# Substitutions in an antibody Fv against (3R)-hydroxymyristoyl-ACP dehydratase

The target was (3R)-hydroxymyristoyl-ACP dehydratase from Candidatus Accumulibacter.

Target sequence: MCLMPHVQQIRIDDTSATLQLTVVPSLDYFPGHFPNHPILPGVVQVDWVVRLARQYLGVRCTGFSALRALKFSAPILPGRRLSLQIDWSPERQCLDFAYCDGKRPMSSGQIFFAIGAAG

Starting Fv, numbered sequentially along each chain: VH: EVQLVESGGGLVQPGGSLRLSCAASGFTESSYDDNWVRQAPGKGLEWVSYINDSGYEKYYADSVKGRFTISRDNAKNSLYLQMNSLRAEDTAVYYCAREVYVNNRYGNIVYFEYWGQGTLVTVSS VL: DIVMTQSPLSLPVTPGEPASISCRSSQSVNFFKGNSYLDWYLQKPGQSPQLLIYLASNRASGVPDRFSGSGSGTDFTLKISRVEAEDVGVYYCMQSLDLSTFGQGTRLEIK

Predicted complex (target, then binder):
Amino acid sequence: MCLMPHVQQIRIDDTSATLQLTVVPSLDYFPGHFPNHPILPGVVQVDWVVRLARQYLGVRCTGFSALRALKFSAPILPGRRLSLQIDWSPERQCLDFAYCDGKRPMSSGQIFFAIGAAG
Amino acid sequence: EVQLVESGGGLVQPGGSLRLSCAASGFTESSYDDNWVRQAPGKGLEWVSYINDSGYEKYYADSVKGRFTISRDNAKNSLYLQMNSLRAEDTAVYYCAREVYVNNRYGNIVYFEYWGQGTLVTVSS
Amino acid sequence: DIVMTQSPLSLPVTPGEPASISCRSSQSVNFFKGNSYLDWYLQKPGQSPQLLIYLASNRASGVPDRFSGSGSGTDFTLKISRVEAEDVGVYYCMQSLDLSTFGQGTRLEIK
Repeated sequence: MCLMPHVQQIRIDDTSATLQLTVVPSLDYFPGHFPNHPILPGVVQVDWVVRLARQYLGVRCTGFSALRALKFSAPILPGRRLSLQIDWSPERQCLDFAYCDGKRPMSSGQIFFAIGAAG
Repeated sequence: EVQLVESGGGLVQPGGSLRLSCAASGFTESSYDDNWVRQAPGKGLEWVSYINDSGYEKYYADSVKGRFTISRDNAKNSLYLQMNSLRAEDTAVYYCAREVYVNNRYGNIVYFEYWGQGTLVTVSS
Repeated sequence: DIVMTQSPLSLPVTPGEPASISCRSSQSVNFFKGNSYLDWYLQKPGQSPQLLIYLASNRASGVPDRFSGSGSGTDFTLKISRVEAEDVGVYYCMQSLDLSTFGQGTRLEIK
């Protein structure tokens, strides 16, 4: 089962990370999305941001709240090398992200999480 | 003090070739992305080409694709533009421009902090 | 693909009065963290361009505070609160989101 990109390089600065990723062609998402036109699904791009932020930035969040400012400028294809920028704002419970292929913007957005409820 | 100096401009016939150079000096950082920007007489600025710090990533304006080639030699702190199949509309002052970014928390902030003085290319019979 | 359109193209101004230049992009230049990838340059007569404003509203080092930038997305404005004789030249906006594209330029002149 292949569900994650290959992380080539990582730079971490406080609550931010810049990752170099390879979108391996063997990812399980491609045969079903879409036959003859494999494209990395937008929901997967968002899911990767959350998983990588937890893994490399130690982000702890209680539950998904909203997606805002979501922009998909170009399709991400199998085998591409991407730059992913992630910034975590604990005050806003927000992950900001941007994917680029070299100089070209691919997608960006904001992922908001619930502010924790005290029991 | 940092400096970019263009050279290699001149008069050339349509269909001819010319190679522009941009020499960088005084920069203390080891890696920069660079651009060529041109300005036809009495006209506005037009972006021409980009090259990243390693030299592997290159982009061109549609008006010059297939005719111009950007390159760099980091050991010589030099940027180049090989211009082939020149046309009258390529007549312009050519500037090299060096990108600066503010720290990575702002992402890919791109602006041209450093510019050379320009070198004039005239394509005429 | 991103087209930058400036207005006015010619701007005669009396010294001491304010000036305003508009720049519009054909599509949003917002990206990471909502920043607008829009810069302003001034080219004084006989000189190379120089940076004035980056990310829509941040003044470059050494730029007087009478210059200010505003806007987001597709609509941007450069303002000069009190024009001085040294401000003469051509002002360009440039998008830096997807490669680089300049506006047509606005020639500011003293009348």

Every structure and outcome here reflects a prediction of the interface, not a laboratory measurement.

## Light-chain F31L/L97N/D98S

Predictions for this variant suggested far poorer binding than for the starting sequence. Light-chain F31 had covered target A98, C100, P105, S107 and S108. Light-chain L97 had rested on target P105, and light-chain D98 had formed a salt bridge with target R104. The variant could not be placed reliably, and no single substitution could be blamed.

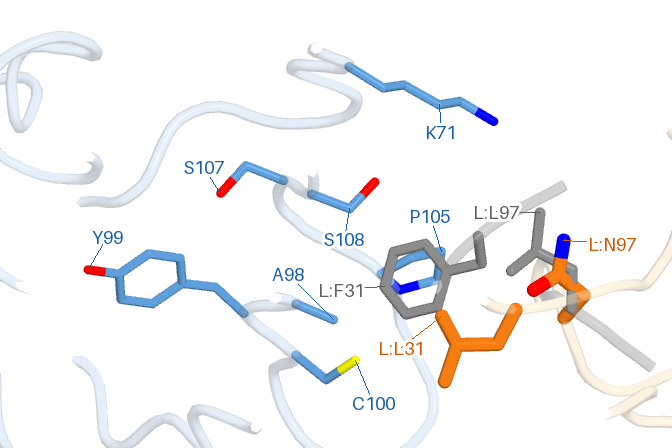
Light-chain F31L/L97N, with old side chains gray, new ones orange, and target residues including A98, C100 and P105 blue. Throughout, dashed lines are the polar contacts of just the one model drawn; the text counts only contacts that most of the models share.

## Heavy-chain N108R

This substitution improved predicted affinity. The asparagine had grazed target C100, whereas the longer arginine also reached Q85, G102 and K103. Reach may have helped, although all these contacts were light. The variant became the parent sequence.

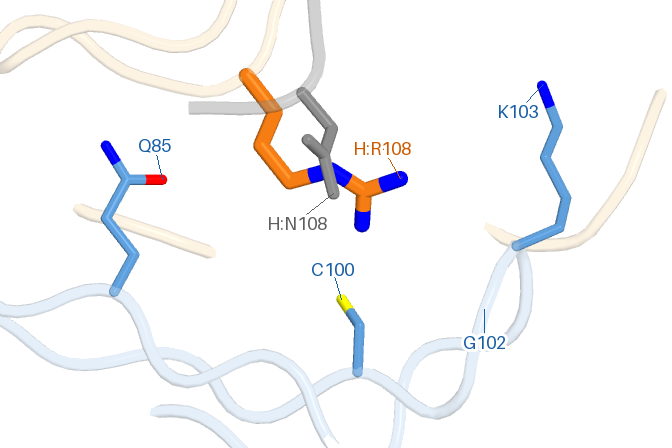
Heavy-chain N108R beside target Q85, C100, G102 and K103.

## Light-chain D98S

With D98S, the modelled hold on the target was looser. Aspartate had packed against target R104 and P105 and paired with the arginine's charge; the small, neutral serine only brushed target K103 and P105. Heavy-chain Y59 and light-chain L99 also lost their packing against target R104.

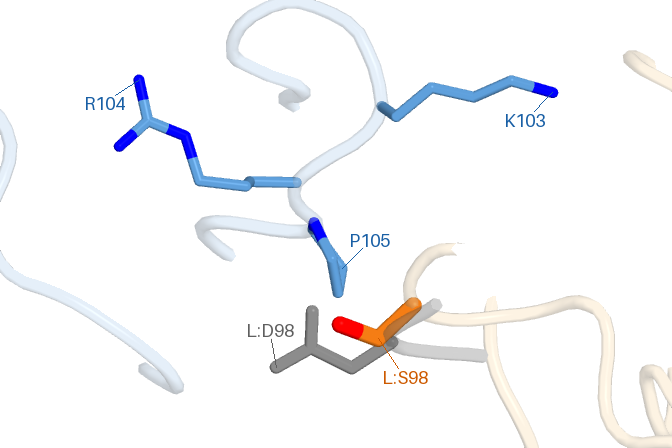
Light-chain D98S beside target K103, R104 and P105.

## Heavy-chain Y59R

Predicted affinity was compromised by Y59R. Tyrosine had lain against target R104, but arginine scarcely reached target D101 and K103. Another positive charge may have been unwelcome beside this basic patch. Light-chain N30 also lost its backbone hydrogen bond to target K71.

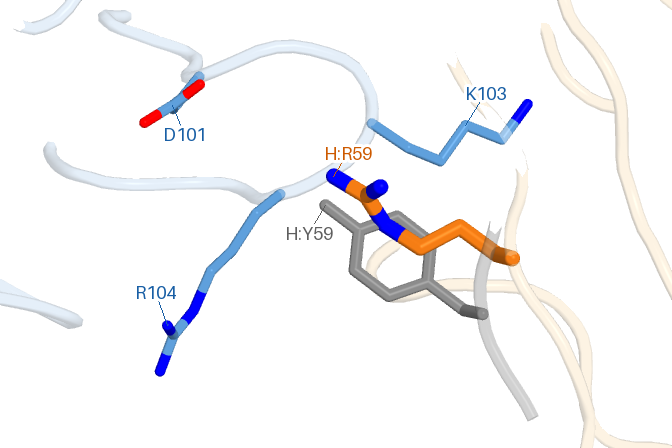
Heavy-chain Y59R near target D101, K103 and R104.

## Heavy-chain Y59L/N104L with light-chain F32Y

Versus the parent sequence, this variant was predicted to be a much weaker binder. Heavy-chain position 59 moved from target R104 to K103, while heavy-chain position 104 traded a backbone hydrogen bond with target Q85 for packing against D13. Light-chain Y32 kept the phenylalanine's contacts with target Q85, D96, F97 and A98. The individual effects could not be separated.

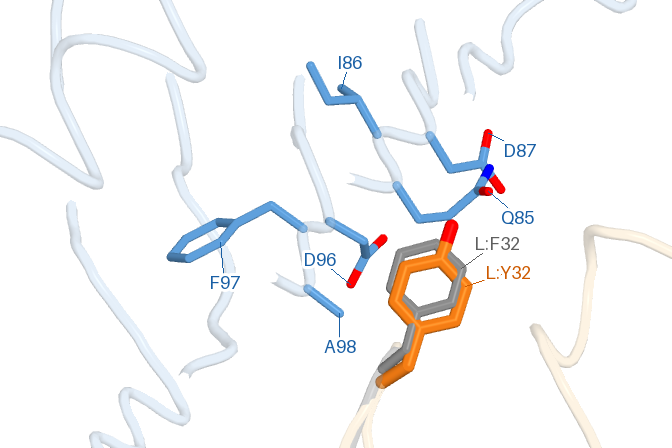
Light-chain F32Y with target residues including Q85, D96, F97 and A98.

## Light-chain F32H/D98N/L99I

Modelling this combination suggested far poorer binding. It put a more polar ring where light-chain F32 had met the target's strands, removed the charge paired with target R104, and reshaped the leucine touching that arginine. No dependable pose emerged to show which mattered.

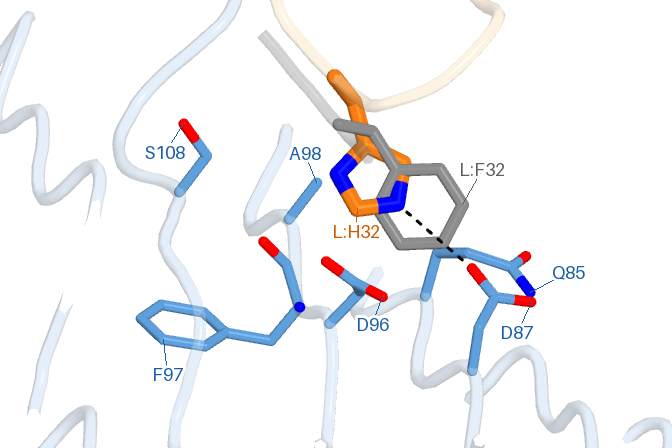
Light-chain F32H with target residues including Q85, D87, D96 and F97.

## Light-chain K33I

This substitution sharply weakened predicted affinity. Lysine had lain against target D87 and D96, forming a salt bridge with D87. With isoleucine, the complex could not be modelled confidently. A short, branched hydrocarbon probably suited these two carboxylates poorly.

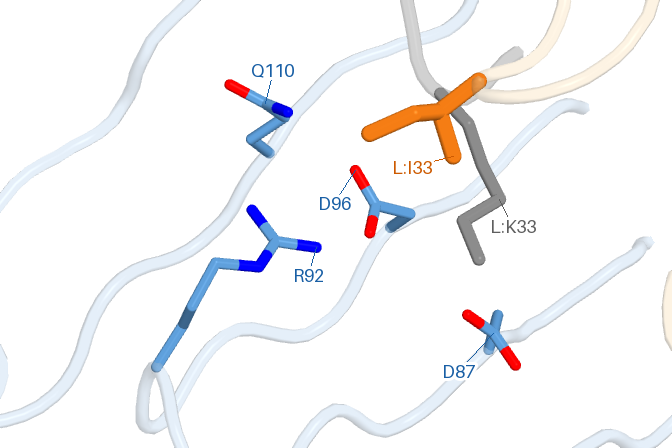
Light-chain K33I near target D87, R92, D96 and Q110.

## Light-chain L99Y

The computed effect of L99Y was a looser hold. Leucine had contacted target R104, whereas tyrosine met K103. Heavy-chain E57 lost its contacts with target G102 and K103, and heavy-chain Y59 left target R104, suggesting that the larger ring disturbed the fit around this loop.

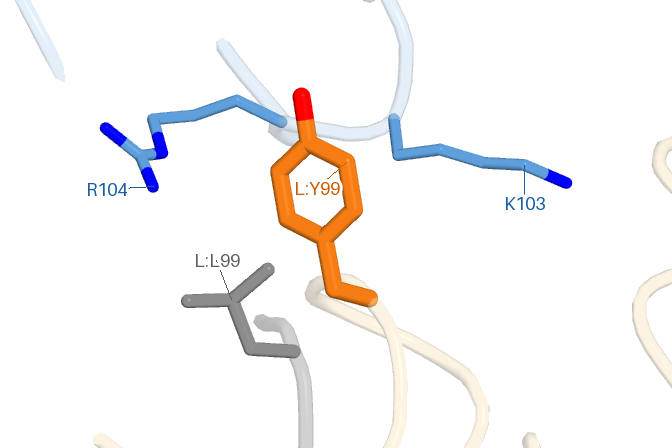
Light-chain L99Y beside target K103 and R104.

## Light-chain D98A

Expected affinity fell with D98A. Like serine, alanine gave up the salt bridge to target R104 and only skimmed K103 and P105. Heavy-chain E57 and Y59 lost contacts with the same loop. Either the missing charge or the reduced packing could have explained both results.

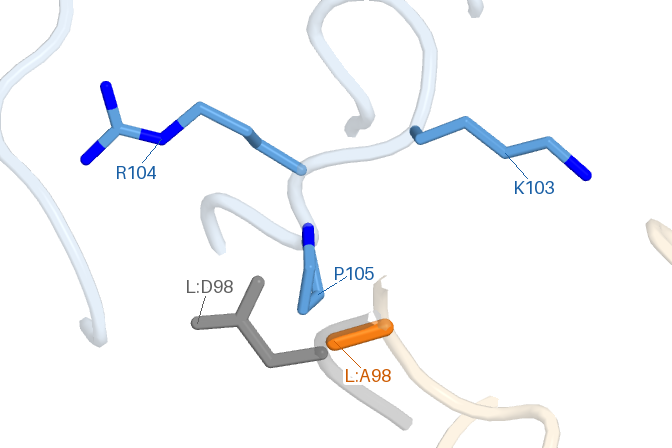
Light-chain D98A beside target K103, R104 and P105.

## Heavy-chain G107Q with light-chain F31L/F32M

Compared with the parent sequence, this variant was predicted to bind far more weakly. Light-chain L31 retained only target A98 and C100 from the phenylalanine's broad footprint. Light-chain M32 kept the old contacts and added target D87, while heavy-chain Q107 found no lasting partner. The pose shifted as well. Losing the aromatic rings was a plausible but unisolated cause.

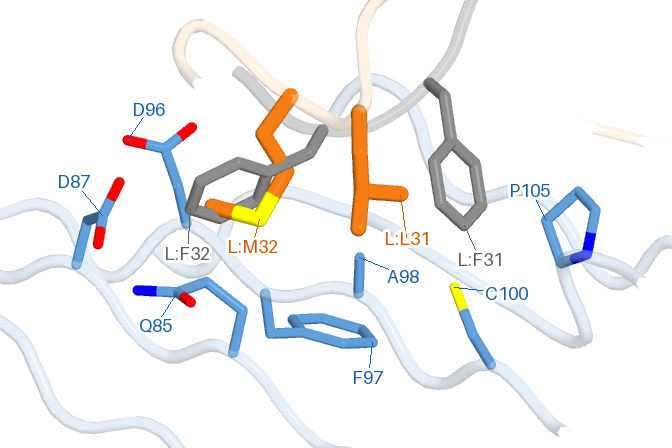
Light-chain F31L/F32M with target residues including Q85, F97, A98 and C100.

## Heavy-chain E57L

Predictions for E57L pointed to much poorer binding. Glutamate had rested on target G102 and hydrogen-bonded to the K103 backbone. Leucine, whose side chain cannot make that bond, settled against target D101. The disturbance apparently spread, since light-chain S28 and N30 lost their backbone hydrogen bonds to target K71.

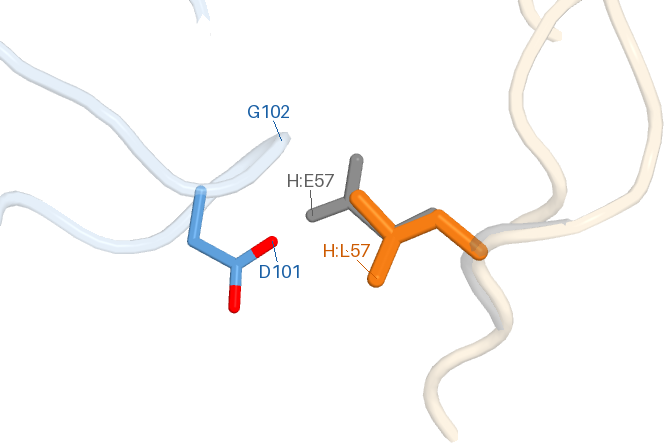
Heavy-chain E57L near target D101 and G102, with the old binder laid onto the new pose.

## Heavy-chain Y59N/N104G with light-chain N30D

These substitutions weakened predicted affinity. Heavy-chain position 59 exchanged packing on target R104 for hydrogen bonds to the D101 and K103 backbone. Heavy-chain G104 lost the backbone bond to target Q85, and light-chain D30 lost the one to target K71. The pose shifted, and its new contacts apparently did not compensate.

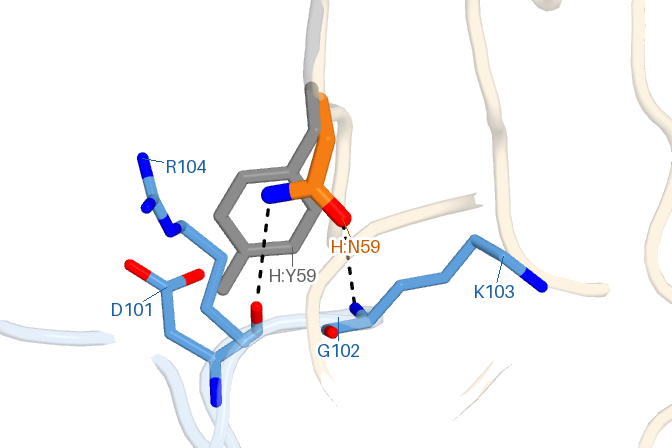
Heavy-chain Y59N near target D101, G102, K103 and R104, with the old binder laid onto the new pose.

## Heavy-chain G107S

With G107S, the modelled hold was tighter. Glycine had grazed target Q85, and serine made no persistent contact, so direct interactions did not explain the gain. Neighbouring heavy-chain Y106 now lay against target T18, perhaps because serine restricted the flexible CDR-H3 loop. This variant, retaining heavy-chain N108R, became the parent sequence.

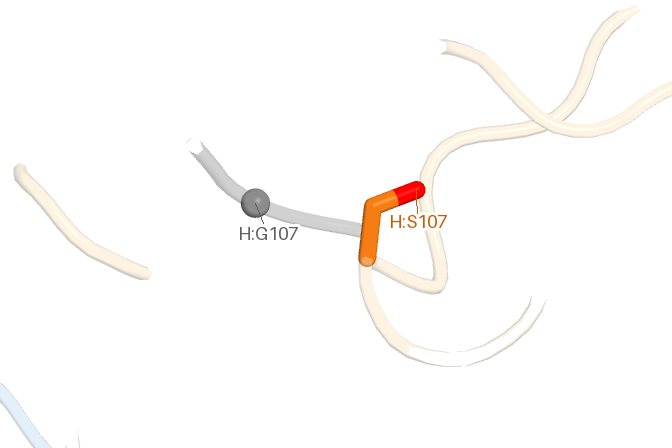
Heavy-chain G107S, with no target residue close enough to draw.

## Heavy-chain N104V

Computed affinity was reduced by N104V. In this parent sequence, the asparagine had no regular target partner. Valine packed against target D13, and heavy-chain S107 gained a hydrogen bond to target Q85, but heavy-chain Y106 left target T18. A hydrophobic contact with a carboxylate may have been a poor exchange.

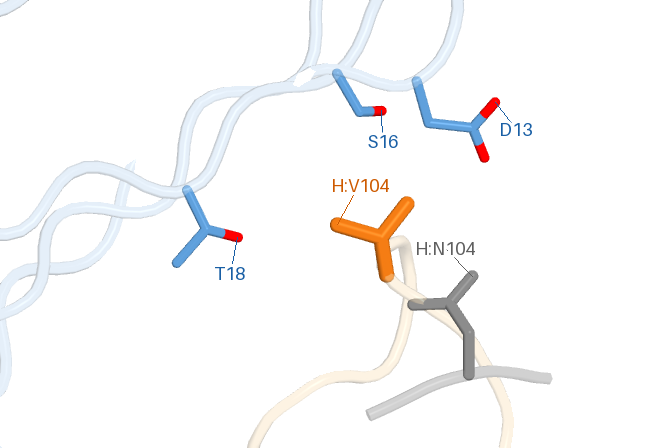
Heavy-chain N104V near target D13, S16 and T18, with the old binder laid onto the new pose.

## Heavy-chain I109L with light-chain G34N/D98Y

Versus the parent sequence, this variant was predicted to be the stronger binder, and it was kept. Heavy-chain position 109 made no stable target contact before or after. Light-chain N34 reached target A69, where glycine had lacked a partner. Light-chain Y98 gave up the salt bridge but spread across target K103, R104 and P105. Heavy-chain Y59 and light-chain L99 left target R104, the former gaining a hydrogen bond to the target K103 backbone. The ring may have supplied packing that serine and alanine could not, although no variant isolated its contribution.

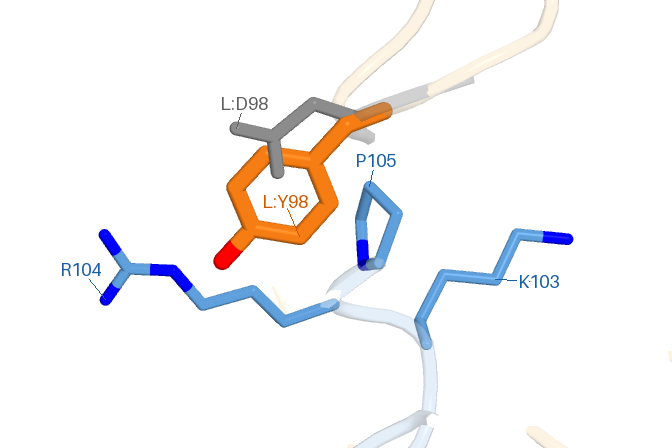
Light-chain D98Y beside target K103, R104 and P105.

## The final sequence and the target's preferences

The best design combined heavy-chain G107S/N108R/I109L with light-chain G34N/D98Y. It was predicted to bind far better than the starting Fv, with a confidently modelled interface.

Final sequence: VH: EVQLVESGGGLVQPGGSLRLSCAASGFTESSYDDNWVRQAPGKGLEWVSYINDSGYEKYYADSVKGRFTISRDNAKNSLYLQMNSLRAEDTAVYYCAREVYVNNRYSRLVYFEYWGQGTLVTVSS VL: DIVMTQSPLSLPVTPGEPASISCRSSQSVNFFKNNSYLDWYLQKPGQSPQLLIYLASNRASGVPDRFSGSGSGTDFTLKISRVEAEDVGVYYCMQSLYLSTFGQGTRLEIK

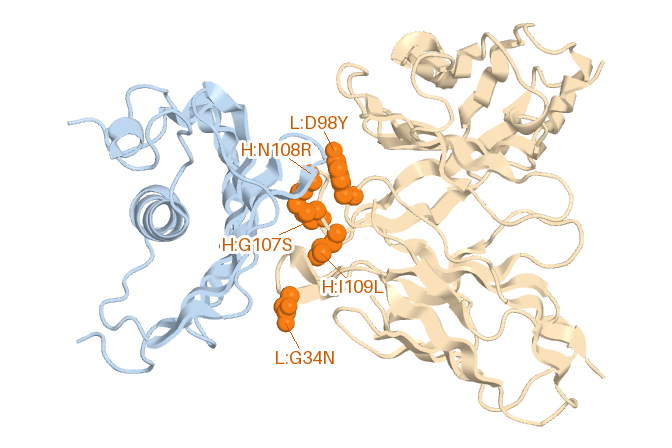
The final complex, with the target pale blue, the binder pale orange and the substituted side chains as orange spheres.

On the target's strands, the predictions favored phenylalanines at light-chain 31 and 32, although these were replaced only in combinations. Evidence was more direct for positively charged light-chain K33 beside target D87 and D96.

Around target G102 to P105, they favored hydrogen bonding from heavy-chain E57, a tyrosine at heavy-chain 59, and long heavy-chain R108, which ultimately packed against target C100 and bonded to the G102 backbone. Light-chain 98 suited aspartate or, in combination, tyrosine. Heavy-chain Y50 and E99 held target K103 through packing and a salt bridge but were never varied. Serine was favored at heavy-chain 107, probably for an indirect effect.

The predictions argued against aliphatic replacements at light-chain 33 and heavy-chain 57 or 104, small neutral residues at light-chain 98, arginine at heavy-chain 59, and tyrosine at light-chain 99.